The target was a plasmid stabilization protein from the Parcubacteria group.

Target sequence: MSLDANWELSVDPKVYKELSKIPKDYADKIIGVIESLAFDPYAGDIEKIKDEQCVWRRRVGRYRIFYELYPDSKLVSVFHIEIRGSKTY

Starting nanobody, numbered sequentially along the chain: EVQLVESGGGVVQPGGSLRLSCVASRIDSNIYVAAWYRQTPGNQRDWLATIYNIGPTSYADSVKGRFTVSRDNAKNTVYLQMNSLRPEDTALYYCRDVVDDYWGQGTLVTVSS

Structure prediction before any mutation:
């Protein structure tokens, strides 16, 4: 069975910088979840952010992936990783 | 449920080559991020390489330049091409689905004259 992405995935370069600050094993898991958004951005432990039209959050253990969804253009735009237990907010 | 199956292990002479395969069994399963590890008796599993759909492949220093990971998404298969094999590469080789943390049973590689 082949992989067949239905959405265009865009990842802000800032996200890779954020991931470089955590252990590789966890970063690899988060990257895999980010990649999976191109196949189904509605899967997993997700929440639409209140008072934001396009912004969603997906929880992966202690981490949260923030992304914008644009269904009309089939675009997923990942722009932030929140690292729980970090002083960076 | 995803099952991973490694194959392609065997006995090879020093300086030889082998190609390992890792196949995911479920029709609707995707391997987004895959990694290869190896293990010798009495030691922890050693990370060798990780392949992504986005971004460059990464390698442990001990295998960089000799091992190449690739994937064939049409076959839901990940490969490890091992060149210039040395006796110290003798190990049980594992494939891992990093996102869902599934491991295969391993395939044995023996590098010996």
């Amino acid at each position: 069975m082949s992989l067949d992405a239905n959405w265009e995935l865009s990842v802000d370069p800032k996200v890779y910088k954020e991931l470089s600050k955590i252990p590789k094993d966890y970063a690899d898991k988060i990257i895999g979840v980010i990649e999976s958004l191109a196949f189904d951005p509605y899967a997993g432990d997700i929440e639409k952010i209140k008072d934001e039209q396009c912004v969603w959050r997906r929880r992966v253990g202690r981490y949260r992936i923030f992304y914008e969804l644009y269904p009309d253009s089939k675009l997923v735009s990942v722009f932030h990783i929140e690292i729980r237990g970090s002083k960076t907010y | 449920e995803v099952q991973l199956v490694e194959s392609g292990g065997g006995v090879v002479q020093p300086g030889g080559s082998l190609r390992l395969s890792c196949v995911a069994s479920r029709i609707d399963s995707n391997i987004y991020v895959a990694a290869w590890y190896r293990q010798t008796p009495g030691n922890q599993r050693d990370w060798l390489a990780t392949i992504y759909n986005i971004g460059p492949t990464s390698y442990a220093d001990s295998v960089k330049g000799r091992f190449t990971v690739s994937r064939d998404n049409a076959k839901n298969t990940v490969y490890l091409q091992m060149n210039s094999l040395r006796p110290e590469d003798t190990a049980l080789y594992y494939c891992r689905d990093v996102v869902d943390d599934y491991w295969g049973q391993g395939t044995l590689v023996t590098v010996s004259s």

All structures and binding outcomes described here were computed predictions rather than measurements.

The first step, N30I in CDR1, was predicted to improve binding. The binder's Asn30 had rested against target Leu3, and isoleucine kept that contact while also reaching target Phe39. A hydrocarbon side chain probably suited these nonpolar neighbors better than an amide. Elsewhere, binder Asn53 gained a hydrogen bond to target Glu35, and binder Ile27 lost touch with target Met1. This variant became the current lead.

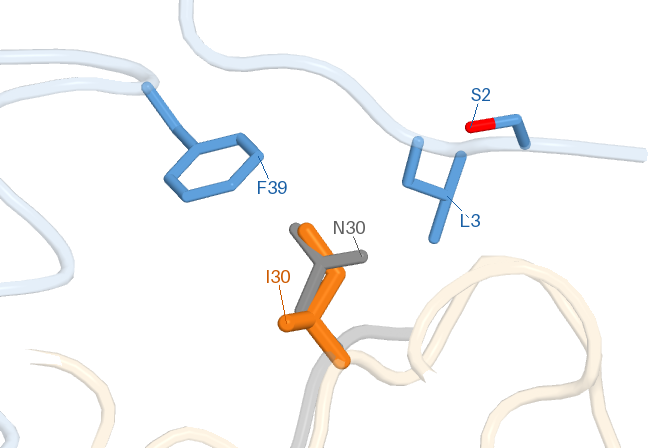
N30I near target Ser2, Leu3 and Phe39, with the old side chain in gray, the new one in orange and target residues in blue. Each close-up shows one of several predicted models, with close polar atoms joined by dashes; the text follows the consensus of the predictions, so the two can differ.

With T50V/I54P in CDR2, computed binding went down sharply, and no reliable complex emerged. Binder Thr50 had only grazed target Lys24 and Asp28, whereas Ile54 lay against target Ile31 and Glu35 and made a backbone hydrogen bond to the latter. Proline lacks a backbone NH and may have broken that bond, although the loss of the threonine hydroxyl could also have mattered.

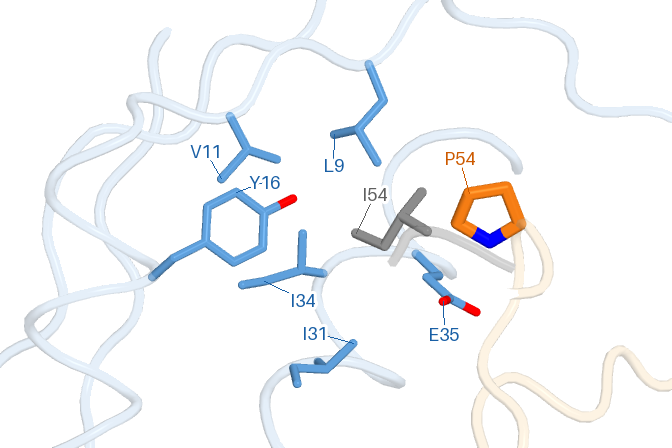
I54P superimposed on the earlier pose, near target Leu9, Tyr16, Ile31 and Glu35.

G55R, also in CDR2, was strongly disfavored by the calculation and left the binding pose uncertain. The binder's Gly55 had made no consistent contact with the target, so the contacts offered no explanation. The current lead was retained.

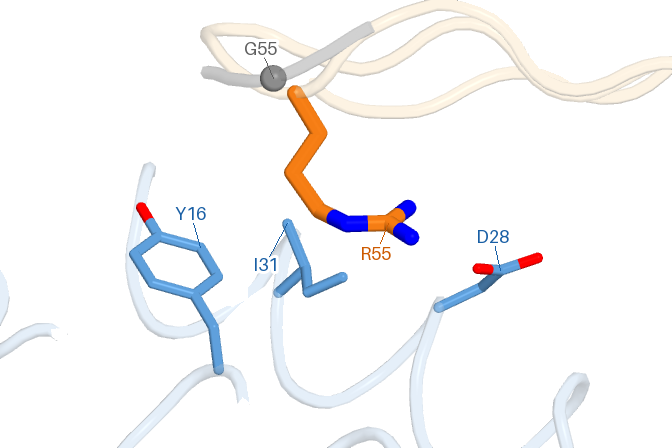
G55R overlaid on the earlier pose, beside target Tyr16, Asp28 and Ile31.

The CDR3 mutation V99E was far inferior by the score, with no dependable placement of the nanobody. Binder Val99 had sat against target Gly32, where the absence of a side chain exposes the helix backbone. Pressing a carboxylate onto such a surface would probably cost hydration without supplying a charged partner.

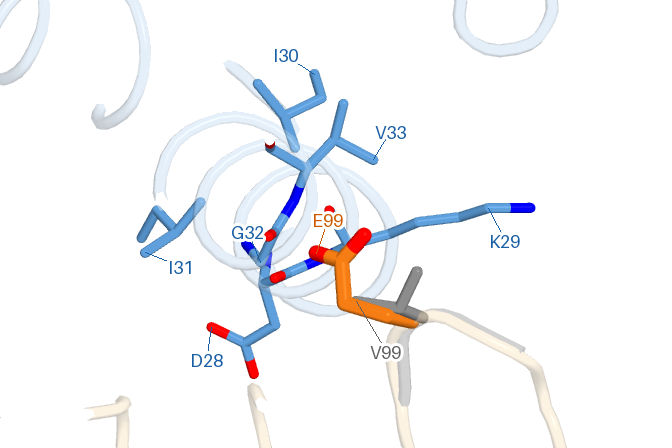
V99E placed on the earlier pose, near target Asp28, Lys29, Ile31 and Gly32.

Y52F in CDR2 was predicted to impair binding severely, and the model could not settle on a complex. The binder's Tyr52 had hydrogen-bonded to target Lys24 and Asp28 while lying against Asp28 and Ile31. Phenylalanine preserves the ring and removes only the hydroxyl, which suggested that the polar interactions were central to this position.

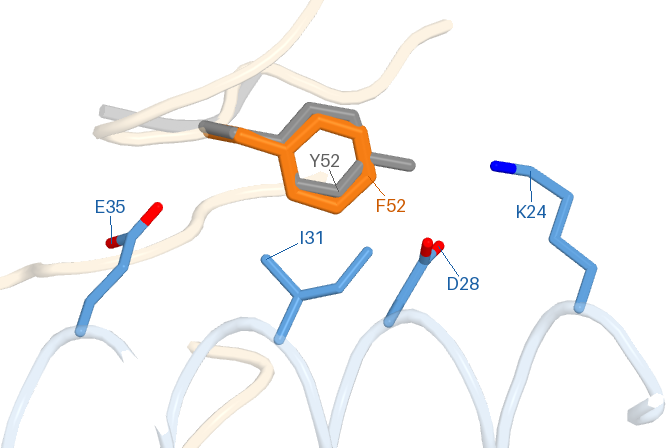
Y52F superimposed on the earlier pose, among target Lys24, Asp28, Ile31 and Glu35.

Computed binding went up with V98M in CDR3. Binder Val98 had contacted target Asp28 and Lys29, whereas methionine lay along Asp25 and Asp28. Its longer, flexible chain may have followed the helix surface more closely without adding charge. Binder Thr50 also came to rest on target Asp28, and binder Asn53 gained a hydrogen bond to target Ser2. The mutation joined N30I in the current lead.

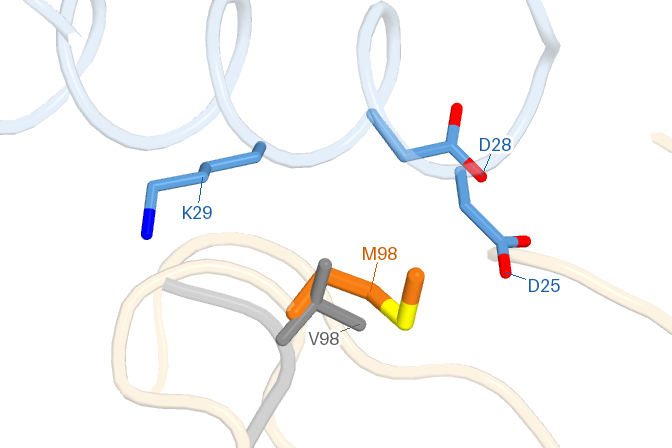
V98M beside target Asp25, Asp28 and Lys29.

The next step, N53D in CDR2, was heavily disfavored by the calculation and yielded no trustworthy pose. The binder's Asn53 had hydrogen-bonded to target Ser2 and Glu35, engaging the glutamate through both side chain and backbone. Aspartate has nearly the same shape, but it cannot donate a side-chain hydrogen bond and would be expected to repel Glu35.

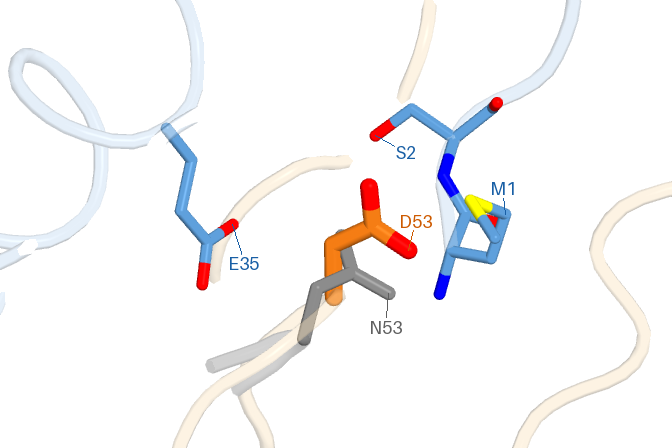
N53D overlaid on the earlier pose, near target Met1, Ser2 and Glu35.

At the same position, N53H was inferior by the score. Histidine kept the backbone bond to target Glu35 and touched Phe39, but gave up the side-chain bonds to Ser2 and Glu35. Binder Thr50 and Ile54 lost their packing on target Asp28 and Ile31, respectively, while binder Val33 gained contact with Asp28. The added nonpolar contact apparently did not make up for the lost amide.

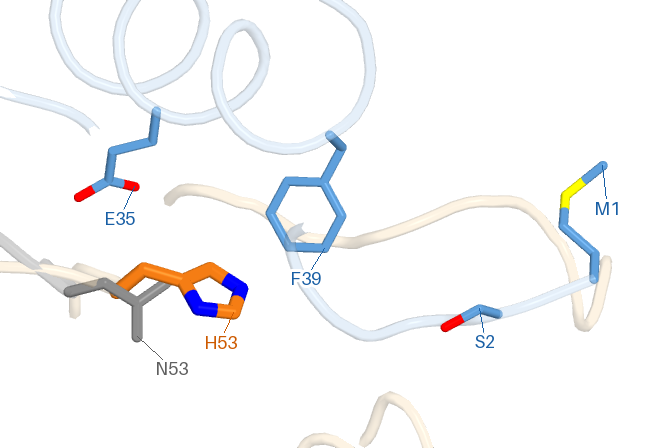
N53H among target Met1, Ser2, Glu35 and Phe39.

For N53D/I54V, computed binding fell steeply and the complex was poorly defined. In the current lead, binder Ile54 touched target Leu9, Ile31 and Glu35, with backbone hydrogen bonds to Tyr16 and Glu35. Valine would fill less of this space, but N53D alone had already caused a large predicted loss, so the effect of the shorter side chain remained unknown.

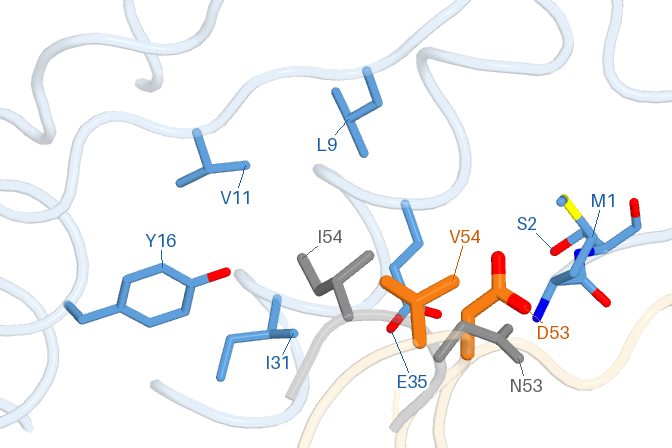
N53D/I54V placed on the earlier pose, near target Ser2, Leu9, Tyr16, Ile31 and Glu35.

N53K was predicted to impair binding. Like histidine, lysine retained the backbone bond to target Glu35 and leaned on Phe39 without reproducing the side-chain hydrogen bonds. Binder Ile54 again lost target Ile31, and binder Val33 gained target Asp28. No salt bridge to Glu35 appeared, suggesting that the reach and geometry of asparagine mattered more than an opposite charge.

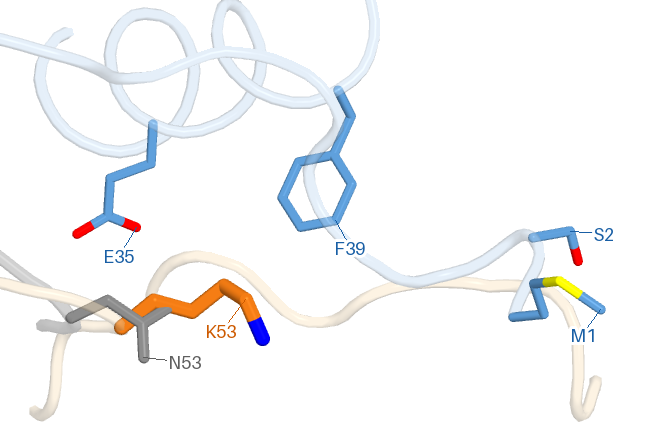
N53K beside target Met1, Ser2, Glu35 and Phe39.

Y32W in CDR1 proved far inferior by the score. Tryptophan covered the same target residues as the binder's Tyr32, namely Gly32, Glu35, Ser36 and Phe39. However, binder Asn53 lost its side-chain bonds to target Ser2 and Glu35, along with its packing on Glu35. The larger ring may have disturbed this neighboring polar arrangement, and tyrosine stayed in the current lead.

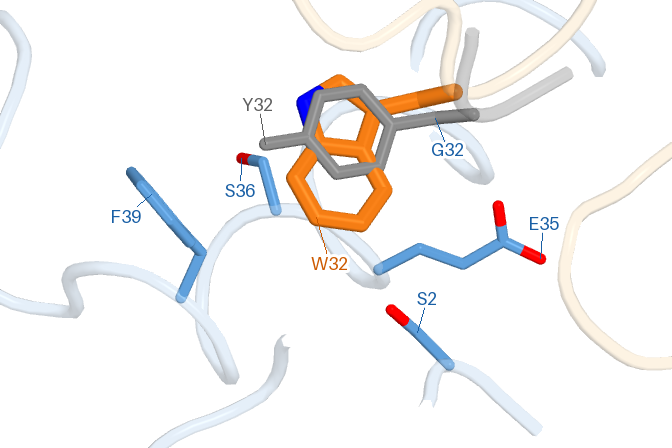
Y32W near target Ser2, Gly32, Glu35, Ser36 and Phe39.

The calculation strongly disfavored V33L/S58F and found no convincing binding mode. Binder Val33, in CDR1, had fitted against target Ile31 and Gly32, while Ser58, in CDR2, only brushed target Lys24. Leucine might have crowded the helix, or phenylalanine might have been too bulky beside the lysine, but the two effects could not be separated.

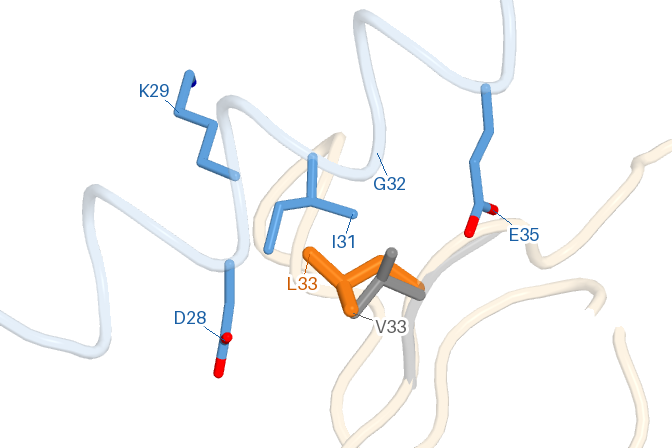
V33L superimposed on the earlier pose, near target Asp28, Ile31, Gly32 and Glu35.

Y52D sent computed binding far down, leaving no credible pose. Aspartate removed both the ring that lay on target Ile31 and the hydroxyl positioned near Lys24 and Asp28. It might attract the lysine, but it is much shorter and carries the same charge as Asp28. Together with Y52F, this pointed to a need for a hydroxyl held at the reach of tyrosine.

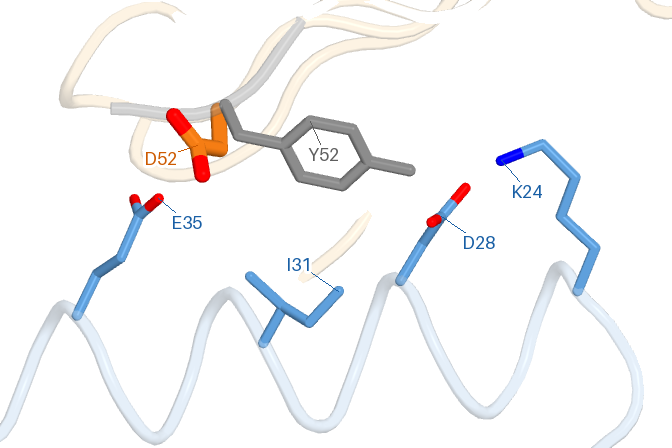
Y52D overlaid on the earlier pose, among target Lys24, Asp28, Ile31 and Glu35.

R96H in CDR3 was predicted to impair binding greatly, and the nanobody could not be placed reliably. The binder's Arg96 had formed a salt bridge with target Asp25. Histidine is shorter and mostly uncharged at neutral pH, so it probably could not sustain that pairing.

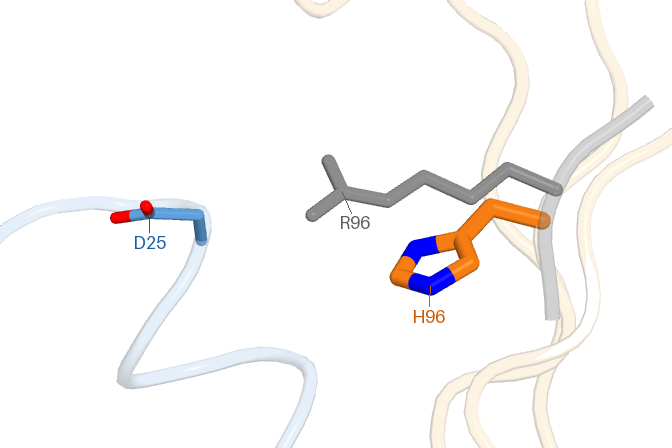
R96H placed on the earlier pose, near target Asp25.

The combination I30R/S58D was much inferior by the score and gave no well-defined complex. Binder Ile30 had rested on target Phe39, and Ser58 lay at the fringe of target Lys24. Arginine brought charge to a nonpolar patch, a plausible penalty, while aspartate could in principle have paired with the lysine. Neither mutation was tested alone, so the cause stayed open.

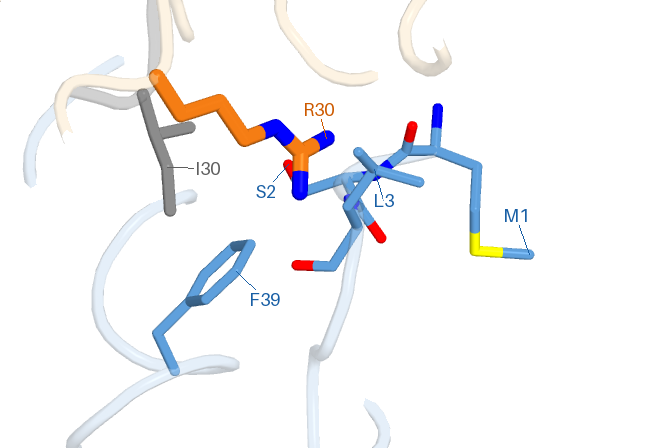
I30R superimposed on the earlier pose, beside target Met1, Ser2, Leu3 and Phe39.

Y32F/G55R was predicted to improve binding markedly. Binder Phe32 kept the tyrosine's contacts with target Gly32, Glu35, Ser36 and Phe39, suggesting that the hydroxyl was dispensable there. Arg55 lay against target Tyr16, a contact glycine had not provided, and arginine often associates well with aromatic rings. Binder Val33 gained target Asp28, while binder Asn53 lost its bond to target Ser2. G55R had been strongly disfavored in a design lacking both Phe32 and Met98, so its effect may depend on context, and neither mutation could take sole credit. Both entered the current lead.

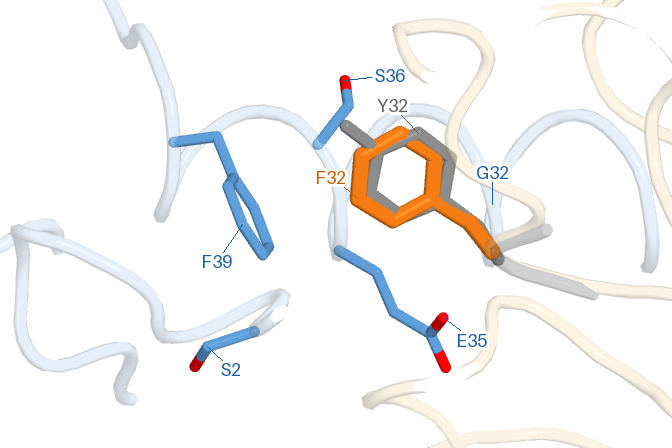
Y32F near target Ser2, Gly32, Glu35, Ser36 and Phe39.

With F32R, computed binding dropped sharply and no reliable pose remained. The binder's Phe32 had spread across target Gly32, Glu35, Ser36 and Phe39. A flexible, charged chain probably covered this shallow helical surface less well than a flat ring, despite the nearby glutamate. The mutation was not kept.

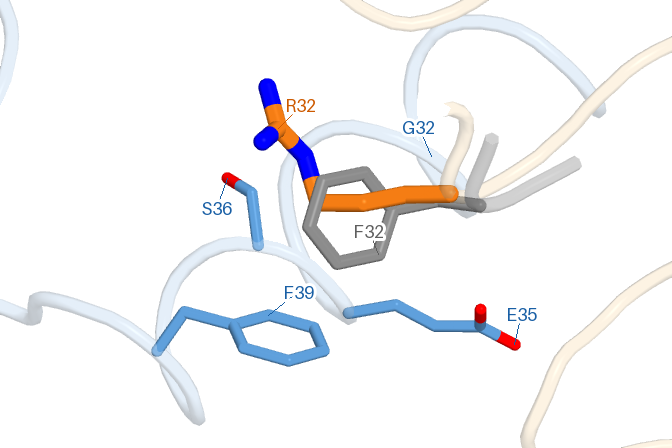
F32R overlaid on the earlier pose, near target Gly32, Glu35, Ser36 and Phe39.

The best design overall carried N30I/Y32F/G55R/V98M. It was far superior to the starting nanobody by the score, and its interface was predicted with confidence.

Final sequence: EVQLVESGGGVVQPGGSLRLSCVASRIDSIIFVAAWYRQTPGNQRDWLATIYNIRPTSYADSVKGRFTVSRDNAKNTVYLQMNSLRPEDTALYYCRDMVDDYWGQGTLVTVSS

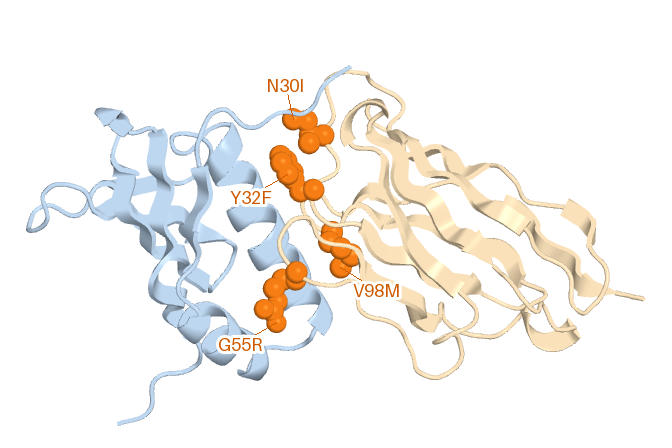
The whole final complex, with the target in pale blue, the binder in pale orange and side chains that differ from the start as orange spheres.

For this target, the predictions favored a binder that combined nonpolar cover with well-placed polar groups along the helical surface from Lys24 to Phe39. The preferred nonpolar side chains were isoleucine at binder position 30 against target Leu3 and Phe39, a phenylalanine-sized ring at 32, methionine at 98 along target Asp25 and Asp28, and valine at 99 over target Gly32. The polar anchors were binder Tyr52 for target Lys24 and Asp28, binder Asn53 for target Glu35, and binder Arg96 for target Asp25. Binder Val33, Thr50, Ile54 and Ser58 also made contacts, but were changed only in pairs, and Arg55 against target Tyr16 was favored only in the presence of Phe32 and Met98.

The calculations argued against tryptophan or arginine at binder position 32, acidic side chains at 52, 53 or 99, and every tested replacement of the polar anchors, even one as small as removing the Tyr52 hydroxyl.